The target is a glutathione transferase from the NPAAA clade, or possibly one domain of it. The site lies mostly on helices and includes a short loop. The binder is an antibody Fv.

Target sequence: MSLQLVLLIKNIVGVSWKSVFTVDEKEREKNVAETYEGLQFLENEIKEKKFFGGEELGLVDITAVYVAYWIPLVQEIAGLELLTTEKFPNLYRWTQEFVNHPIVKESLPPRDPVFAFFKGRYEGLLASK

Starting Fv: VH: EVQLVESGGGLVQPGRSLRLSCTASGFTLSSYWMSWVRQAPGKGLEWVAEILIKATDYHTEYAESVKGRFTISRDDSKSIVYLQMNSLRTEDTALYYCTRVEGYFDFEGFEFSFYMDVWGKGTTVTVSS VL: DIQMTQSPSSVSASVGDRVTITCRASQSVSLWFNWYQQKPGKAPKLLIYAASRLQSGVPSRFSGSGSGTDFTLTISSLQPEDFASYFCQQTWRYPKTFGGGTKVEME

In silico complex, binder last:
Amino acid sequence: MSLQLVLLIKNIVGVSWKSVFTVDEKEREKNVAETYEGLQFLENEIKEKKFFGGEELGLVDITAVYVAYWIPLVQEIAGLELLTTEKFPNLYRWTQEFVNHPIVKESLPPRDPVFAFFKGRYEGLLASK
Amino acid sequence: EVQLVESGGGLVQPGRSLRLSCTASGFTLSSYWMSWVRQAPGKGLEWVAEILIKATDYHTEYAESVKGRFTISRDDSKSIVYLQMNSLRTEDTALYYCTRVEGYFDFEGFEFSFYMDVWGKGTTVTVSS
Amino acid sequence: DIQMTQSPSSVSASVGDRVTITCRASQSVSLWFNWYQQKPGKAPKLLIYAASRLQSGVPSRFSGSGSGTDFTLTISSLQPEDFASYFCQQTWRYPKTFGGGTKVEME
């Protein structure tokens, strides 16, 4: 388990949200690029593994729930292509297996209300300019 | 100052209709989910209805006790939320509060909640023959 | 619907007392759980959101704890302005149900 990997995961989520709520196009592009760098690092780390902990969930997987839950939500809200099977096939597979794990699934927040809340704040931002 | 002011309450006979209004000031109504909560004399609080925002095509939810009879709506250009109450019954007698719904999200701690952070003073509806 | 069972329904207490109110949800609501205070003749006021987070302006003598199904509101040292009714609420699923309330009154 790597402290650096935990810090990376938190940064990925943070910069992905900056890509949604930043009106400046250059800053959005910078935040998207930083998100890709982080996702690529995770893609390399999960390659050839079922979970970051190997055959079973580990502490890195639990921390990485932020990526599995938030990045798909961010990309749908802003119409971005962040975490896709084409760009990050192993990480994408991991997100699907992780969110459907029986213990994890019951612990995740209901997606629809969370999406609706943030989608509304995003569209309010666009309208106010 | 953030304020909600309800109006339109009164005394009506069973089977009649009444329309409540909630005028919002001090914040951008279009960015917020809004709810109605009622309190029968000497009783507790009962959640009645909620309306989301334009991004959700103004999705609505109702308590089972009012579904099919009550309609929540909003006019964001006038900063007003409405509750149309049809086929009123004696058990609908209550003080009706308009509430603003806010969300708390801690992306690092994965803590979430929705809550009513602003309440109006309420408007009284009495349904009596 | 998620039922919220609040107890006790009332409590008589004196200034300076520690008061504890409990609320049980009929199924897990995670941390999507709030406490409200209502003084006689007034609208409810948010005290605690996300189970344990104090709303701005709420005195630190109020605290909330719990997750899932069992939640507790504690007033560490009751003040005269704390005689009121208290309501819990879950916001995990519609309808966003409230508990039946607890009236804290002067002994």

Binder residues carry the prefix H: for the heavy chain or L: for the light chain, and target residues have no prefix. Numbering is sequential along each chain and follows no antibody scheme. All structures and outcomes here are computed predictions, and real binding may differ. Each trial is compared with the reference, the best design up to that point.

## Trial 1: Heavy position 115

H:Y115S shortens a CDR-H3 tyrosine that has no lasting contact with the target. The binder with this change is predicted to outbind the starting design by a wide margin, and it becomes the reference. H:Ser115 makes no lasting contact either, so the contacts do not explain the gain. An effect on the loop's shape is one possibility.

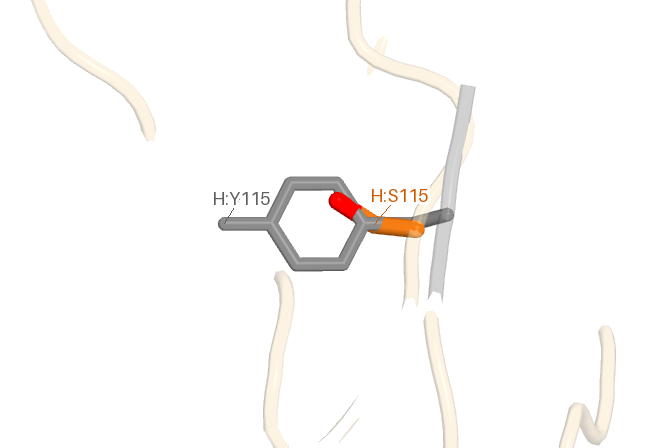
H:Y115S is shown with the old side chain gray and the new one orange; target residues, blue in close-ups, are too distant to appear here. In every panel, a dashed line is a polar contact in that particular model; the discussion ignores those that don't recur across predictions.

## Trial 2: Heavy positions 53, 107 and 111

In H:I53T + H:F107E + H:E111D, the outgoing H:Ile53 rests on Gly120 and H:Phe107 on Trp17, while H:Glu111 has no regular partner. Placed in the reference, these changes shift predicted binding unfavorably and are dropped. H:Thr53 only grazes Gly120, and neither new acidic residue engages the target. Lost nonpolar packing may outweigh a new backbone hydrogen bond from H:Ser31 to Arg121 and a contact between H:Ala55 and Lys119, but no single change can be blamed.

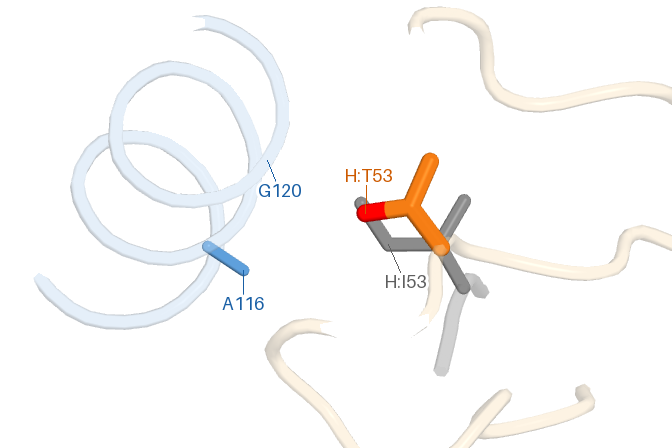
H:I53T is shown with target Ala116 and Gly120.

## Trial 3: Light position 93

L:R93L replaces a CDR-L3 arginine that brushes Pro110. The computed effect on binding is about neutral, and the reference stands. L:Leu93 has no consistent contact, which suggests that the arginine's charge and light touch contribute little.

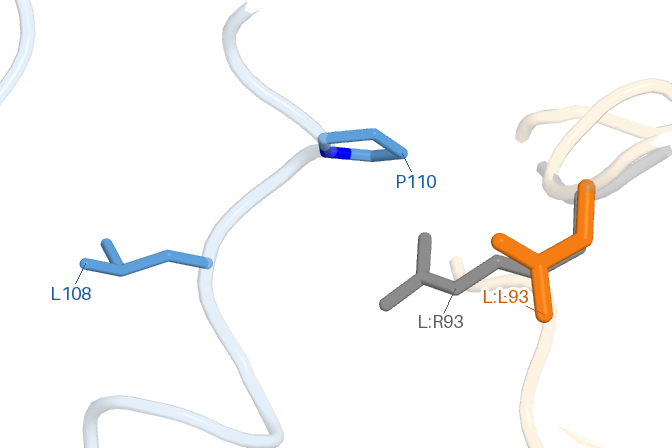
L:R93L is shown with target Leu108 and Pro110.

## Trial 4: Heavy position 52

H:L52Y puts an aromatic ring in CDR-H2, where leucine only just reaches Ala116. The change leaves the Fv a stronger binder in the prediction and is carried forward. H:Tyr52 packs against Ala116, while H:Thr56 gains contact with Lys119 and L:Arg93 with Pro110. Alanine's small side chain leaves room on a helix surface, and the broad ring probably covers that space better than leucine does.

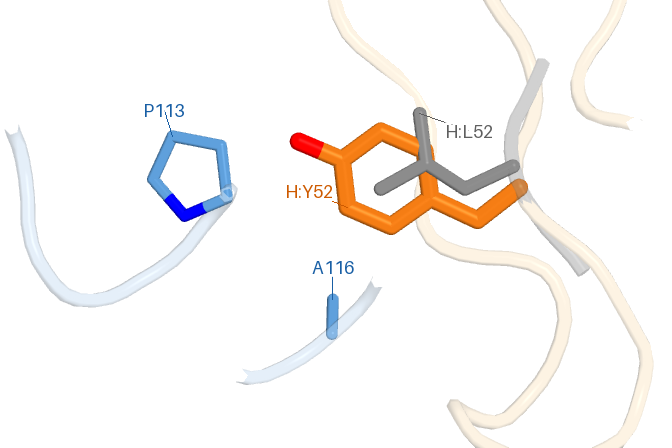
H:L52Y is shown with target Pro113 and Ala116.

## Trial 5: Both CDR3 loops

Before H:F107E + H:G109T + L:R93K, H:Phe107 lies against Trp17 and Phe21, H:Gly109 grazes Tyr66, and L:Arg93 rests on Pro110. Our model suggests that the combination enhances recognition of the target, and all three changes enter the reference.

H:Glu107 only brushes Trp17, H:Thr109 still grazes Tyr66, and L:Lys93 has no regular partner. H:Ala55 gains contact with Lys119, while H:Phe110 loses Lys10. These mostly reduced contacts do not explain the improvement. H:F107E also appears in the unfavorable trial 2, a reminder that a group's outcome cannot be assigned to one member.

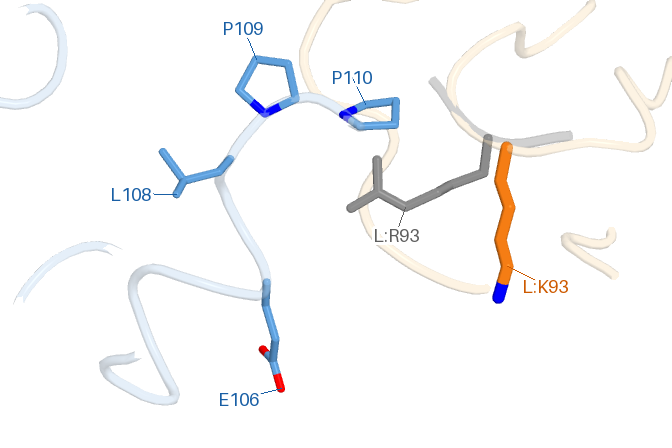
L:R93K is shown with target Glu106, Leu108, Pro109 and Pro110.

## Trial 6: Heavy position 112

H:F112Y adds a hydroxyl to a CDR-H3 ring that sits against Val114, Phe117 and Phe118. The binder with this change is predicted to fall far short of the reference and is set aside. The model cannot place it on the target with confidence, so its contacts are unknown. A plausible reason is that this hydrophobic patch offers the hydroxyl neither room nor a hydrogen-bond partner.

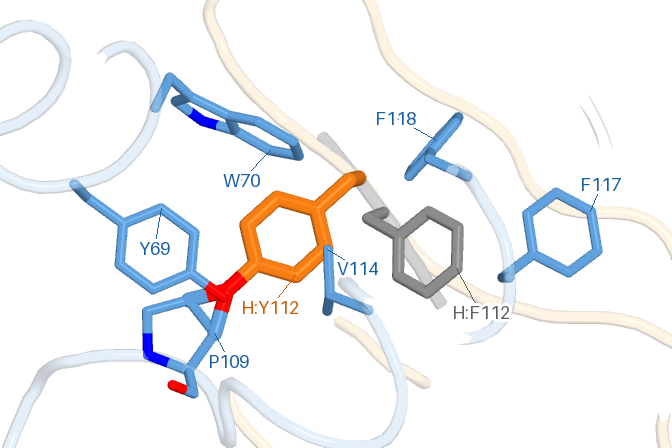
H:F112Y is shown with target residues including Val114, Phe117 and Phe118.

## Trial 7: Heavy position 110

H:F110V removes a CDR-H3 ring that spans Val13, Trp17, Tyr66 and Trp70. Introduced into the reference, it moves computed binding in an unfavorable direction, so phenylalanine stays. H:Val110 touches Lys10, Val13 and Tyr66 but neither tryptophan. H:Phe112 picks up Trp70, while H:Ala55 and H:Thr56 lose Lys119. Valine is hydrophobic but apparently too short to cover this aromatic cluster.

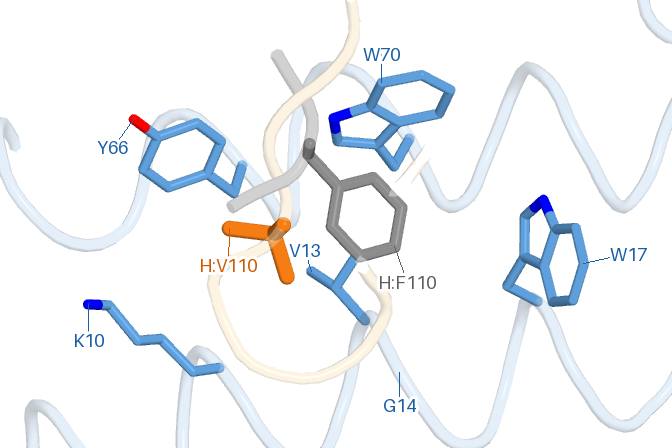
H:F110V is shown with target residues including Val13, Trp17, Tyr66 and Trp70.

## Trial 8: Heavy 103 and 105, light 92

H:G103W + H:F105W + L:W92I alters three contact points. H:Gly103 skims Phe117 and Arg121, H:Phe105 meets Trp17, Trp70 and Phe118, and L:Trp92 covers Leu108, Pro109 and Pro110. The set is expected to leave the Fv a much weaker binder and is not kept.

H:Trp103 packs against Phe117 and Arg121, and H:Trp105 keeps the same three partners. L:Ile92 holds only Pro110, while H:Thr56 loses Lys119 and H:Phe114 loses Pro113. Crowding by two tryptophans and poorer coverage of the target loop may both contribute.

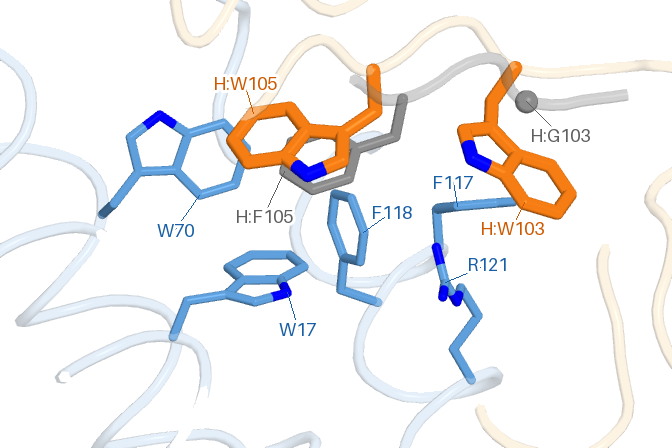
H:G103W + H:F105W is shown with target Trp17, Trp70, Phe117, Phe118 and Arg121.

## Trial 9: Light position 92

L:W92T changes only the tryptophan lying across Leu108, Pro109 and Pro110. Its predicted effect is unfavorable for binding, and the reference is retained. L:Thr92 scarcely reaches Pro110. The heavy chain gains contacts with Trp70 but loses others with Trp17 and Lys119. Proline rings stack well on aromatic faces, and threonine probably cannot replace that flat surface.

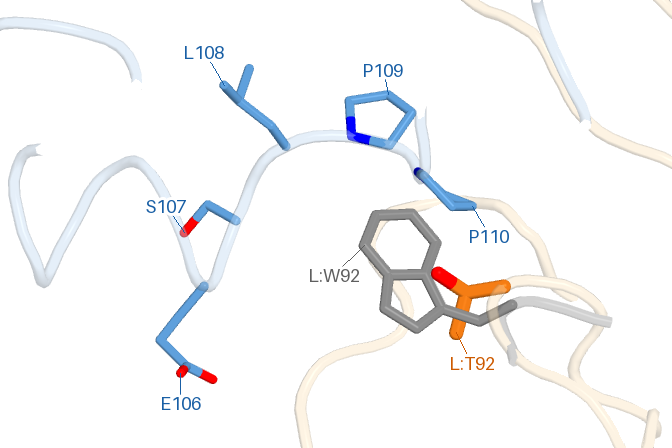
L:W92T is shown with target Glu106 through Pro110.

## Trial 10: Heavy positions 52, 105 and 114

H:Y52V + H:F105E + H:F114Y replaces three aromatic residues. H:Tyr52 covers Ala116, H:Phe105 meets Trp17, Trp70 and Phe118, and H:Phe114 lies on Pro113 and Phe117. Our model suggests that the set severely hinders recognition, and it is discarded. No reliable arrangement of the complex emerges. Burying a charge among aromatic rings is likely to be costly, although either of the other changes could share responsibility.

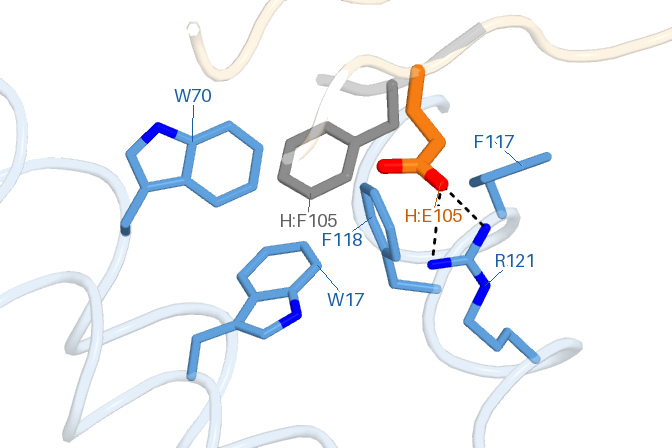
H:F105E is shown with target Trp17, Trp70, Phe117, Phe118 and Arg121.

## Trial 11: Heavy position 109

H:T109S removes a methyl group from a CDR-H3 residue that grazes Tyr66. The binder with this change roughly matches the reference in predicted binding, and threonine stays. H:Ser109 has no persistent contact, so the slight touch on Tyr66 seems dispensable.

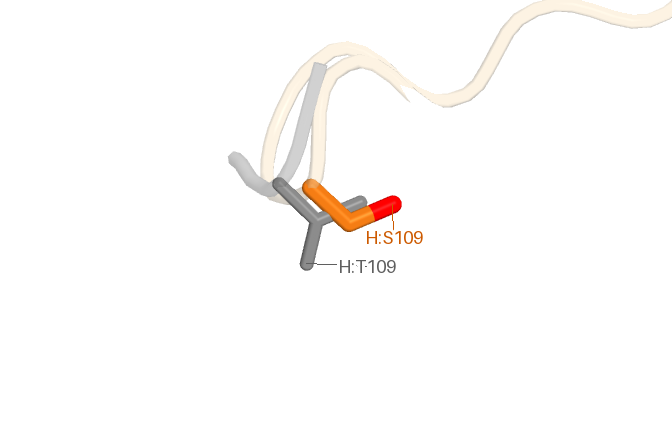
H:T109S is shown with no target residue near enough to draw.

## Trial 12: Heavy 103 and 109, light 92

H:G103A + H:T109I + L:W92R changes the glycine beside Phe117 and Arg121, the threonine grazing Tyr66, and the tryptophan on the target loop. Placed in the reference, the set shifts modelled binding unfavorably and is dropped. H:Ala103 packs against Phe117, and H:Ile109 finds no regular partner. L:Arg92 touches Pro110 and donates a hydrogen bond to the Leu108 backbone, but misses Pro109. That bond may not repay the lost ring packing, a reading consistent with trial 9 but not isolated here.

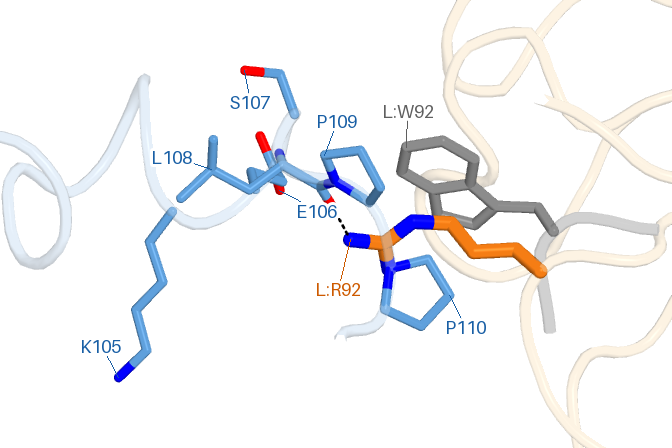
L:W92R is shown with target Lys105 through Pro110.

## Trial 13: Heavy positions 52, 105 and 110

H:Y52K + H:F105Y + H:F110D alters the ring on Ala116 and the two rings that share Trp17 and Trp70. The set leaves the Fv a weaker binder by prediction, and the reference stands.

H:Lys52 still touches Ala116, and H:Tyr105 keeps its packing while adding a hydrogen bond to Trp17. H:Asp110 retains Val13 and Tyr66 and makes a backbone hydrogen bond to Trp70, but no longer packs against either tryptophan. Neighboring CDR-H3 residues gain contacts as CDR-H2 loses some. The added polar bonds apparently fail to compensate for lost aromatic surface, though the three effects cannot be separated.

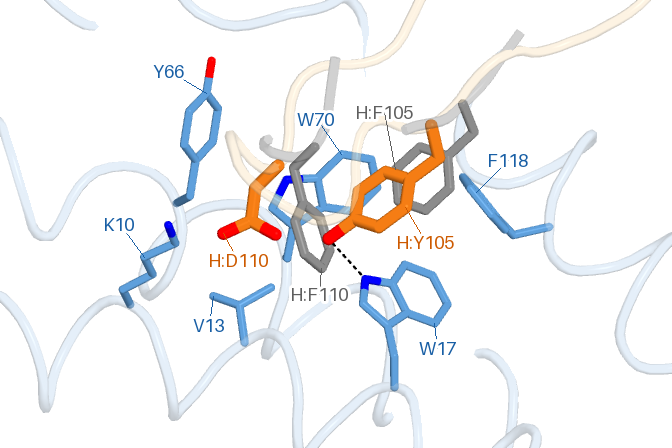
H:F105Y + H:F110D is shown with target Lys10, Val13, Trp17, Tyr66, Trp70 and Phe118.

## Trial 14: Heavy position 107

H:E107Q neutralizes a CDR-H3 glutamate that brushes Trp17. Our model suggests that this has little effect on recognition, and glutamate is retained. H:Gln107 touches Trp17 just as lightly, so the negative charge appears unimportant.

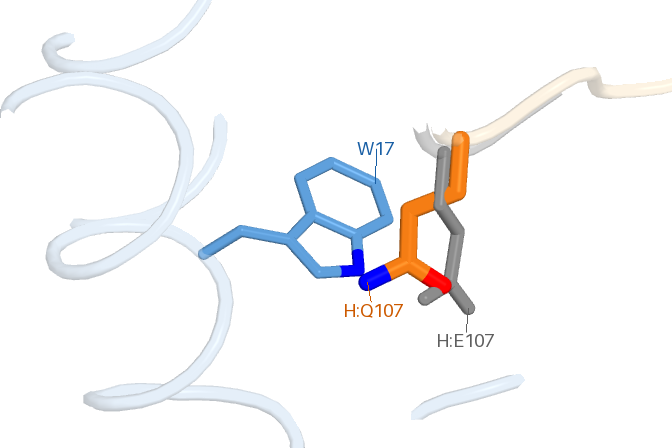
H:E107Q is shown with target Trp17.

## Trial 15: Heavy position 56

H:T56I replaces a CDR-H2 threonine resting on Ala116 and Lys119. The binder with this change is predicted to be about level with the reference, which remains in place. H:Ile56 keeps both partners, while H:Ala55 loses Lys119 and L:Trp32 loses Pro109. Either beta-branched side chain seems to serve.

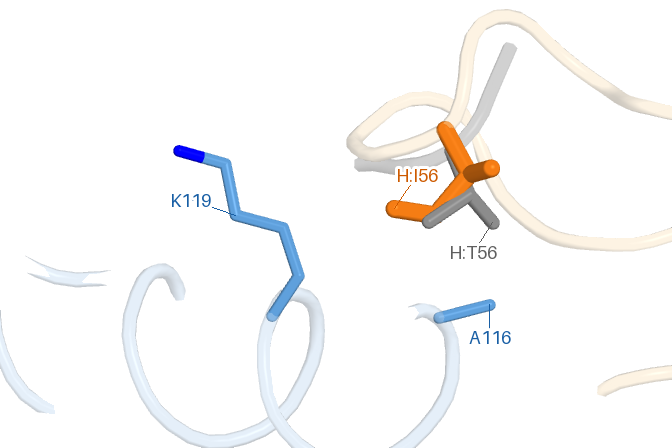
H:T56I is shown with target Ala116 and Lys119.

## The resulting design

The best design in the series carries H:L52Y + H:F107E + H:G109T + H:Y115S + L:R93K. It is predicted to bind far better than the starting Fv, and its interface is modelled with confidence.

Final Fv: VH: EVQLVESGGGLVQPGRSLRLSCTASGFTLSSYWMSWVRQAPGKGLEWVAEIYIKATDYHTEYAESVKGRFTISRDDSKSIVYLQMNSLRTEDTALYYCTRVEGYFDEETFEFSFSMDVWGKGTTVTVSS VL: DIQMTQSPSSVSASVGDRVTITCRASQSVSLWFNWYQQKPGKAPKLLIYAASRLQSGVPSRFSGSGSGTDFTLTISSLQPEDFASYFCQQTWKYPKTFGGGTKVEME

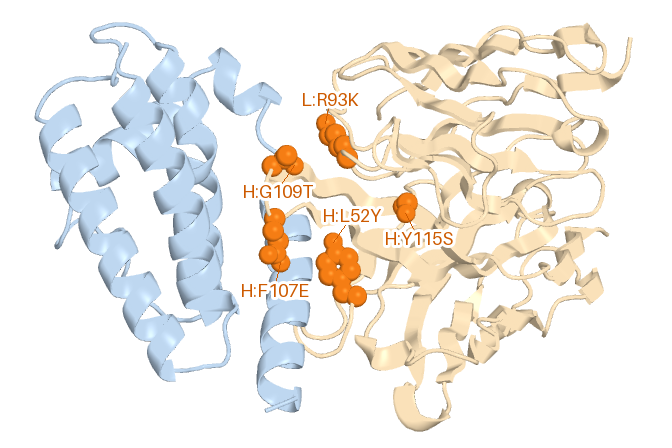
The whole complex is shown with the target pale blue, the binder pale orange, and side chains that differ from the start as orange spheres.

## What the target wants

The predictions favor broad aromatic packing. In CDR-H3 they prefer H:Phe110 across Val13, Trp17, Tyr66 and Trp70, and H:Phe112 against Val114, Phe117 and Phe118. They also prefer L:Trp92 over the loop from Leu108 to Pro110, and H:Tyr52 on Ala116. A single change supports each of these four choices.

H:Phe105 and H:Phe114 extend the hydrophobic surface, although their replacements lose only in combinations. H:Trp33, on Pro113, Ala116 and Phe117, and L:Trp32, on Pro109, Pro110 and Val114, also line the interface but are untested.

Away from direct contact, the model strongly favors H:Ser115 over tyrosine. It tolerates the single substitutions tried at H:56, H:107, H:109 and L:93. It disfavors shrinking the rings at H:110 or L:92 and, especially, adding a hydroxyl at H:112. Combinations that put a charge in place of a central aromatic ring also fare worse in the predictions, even when new hydrogen bonds form.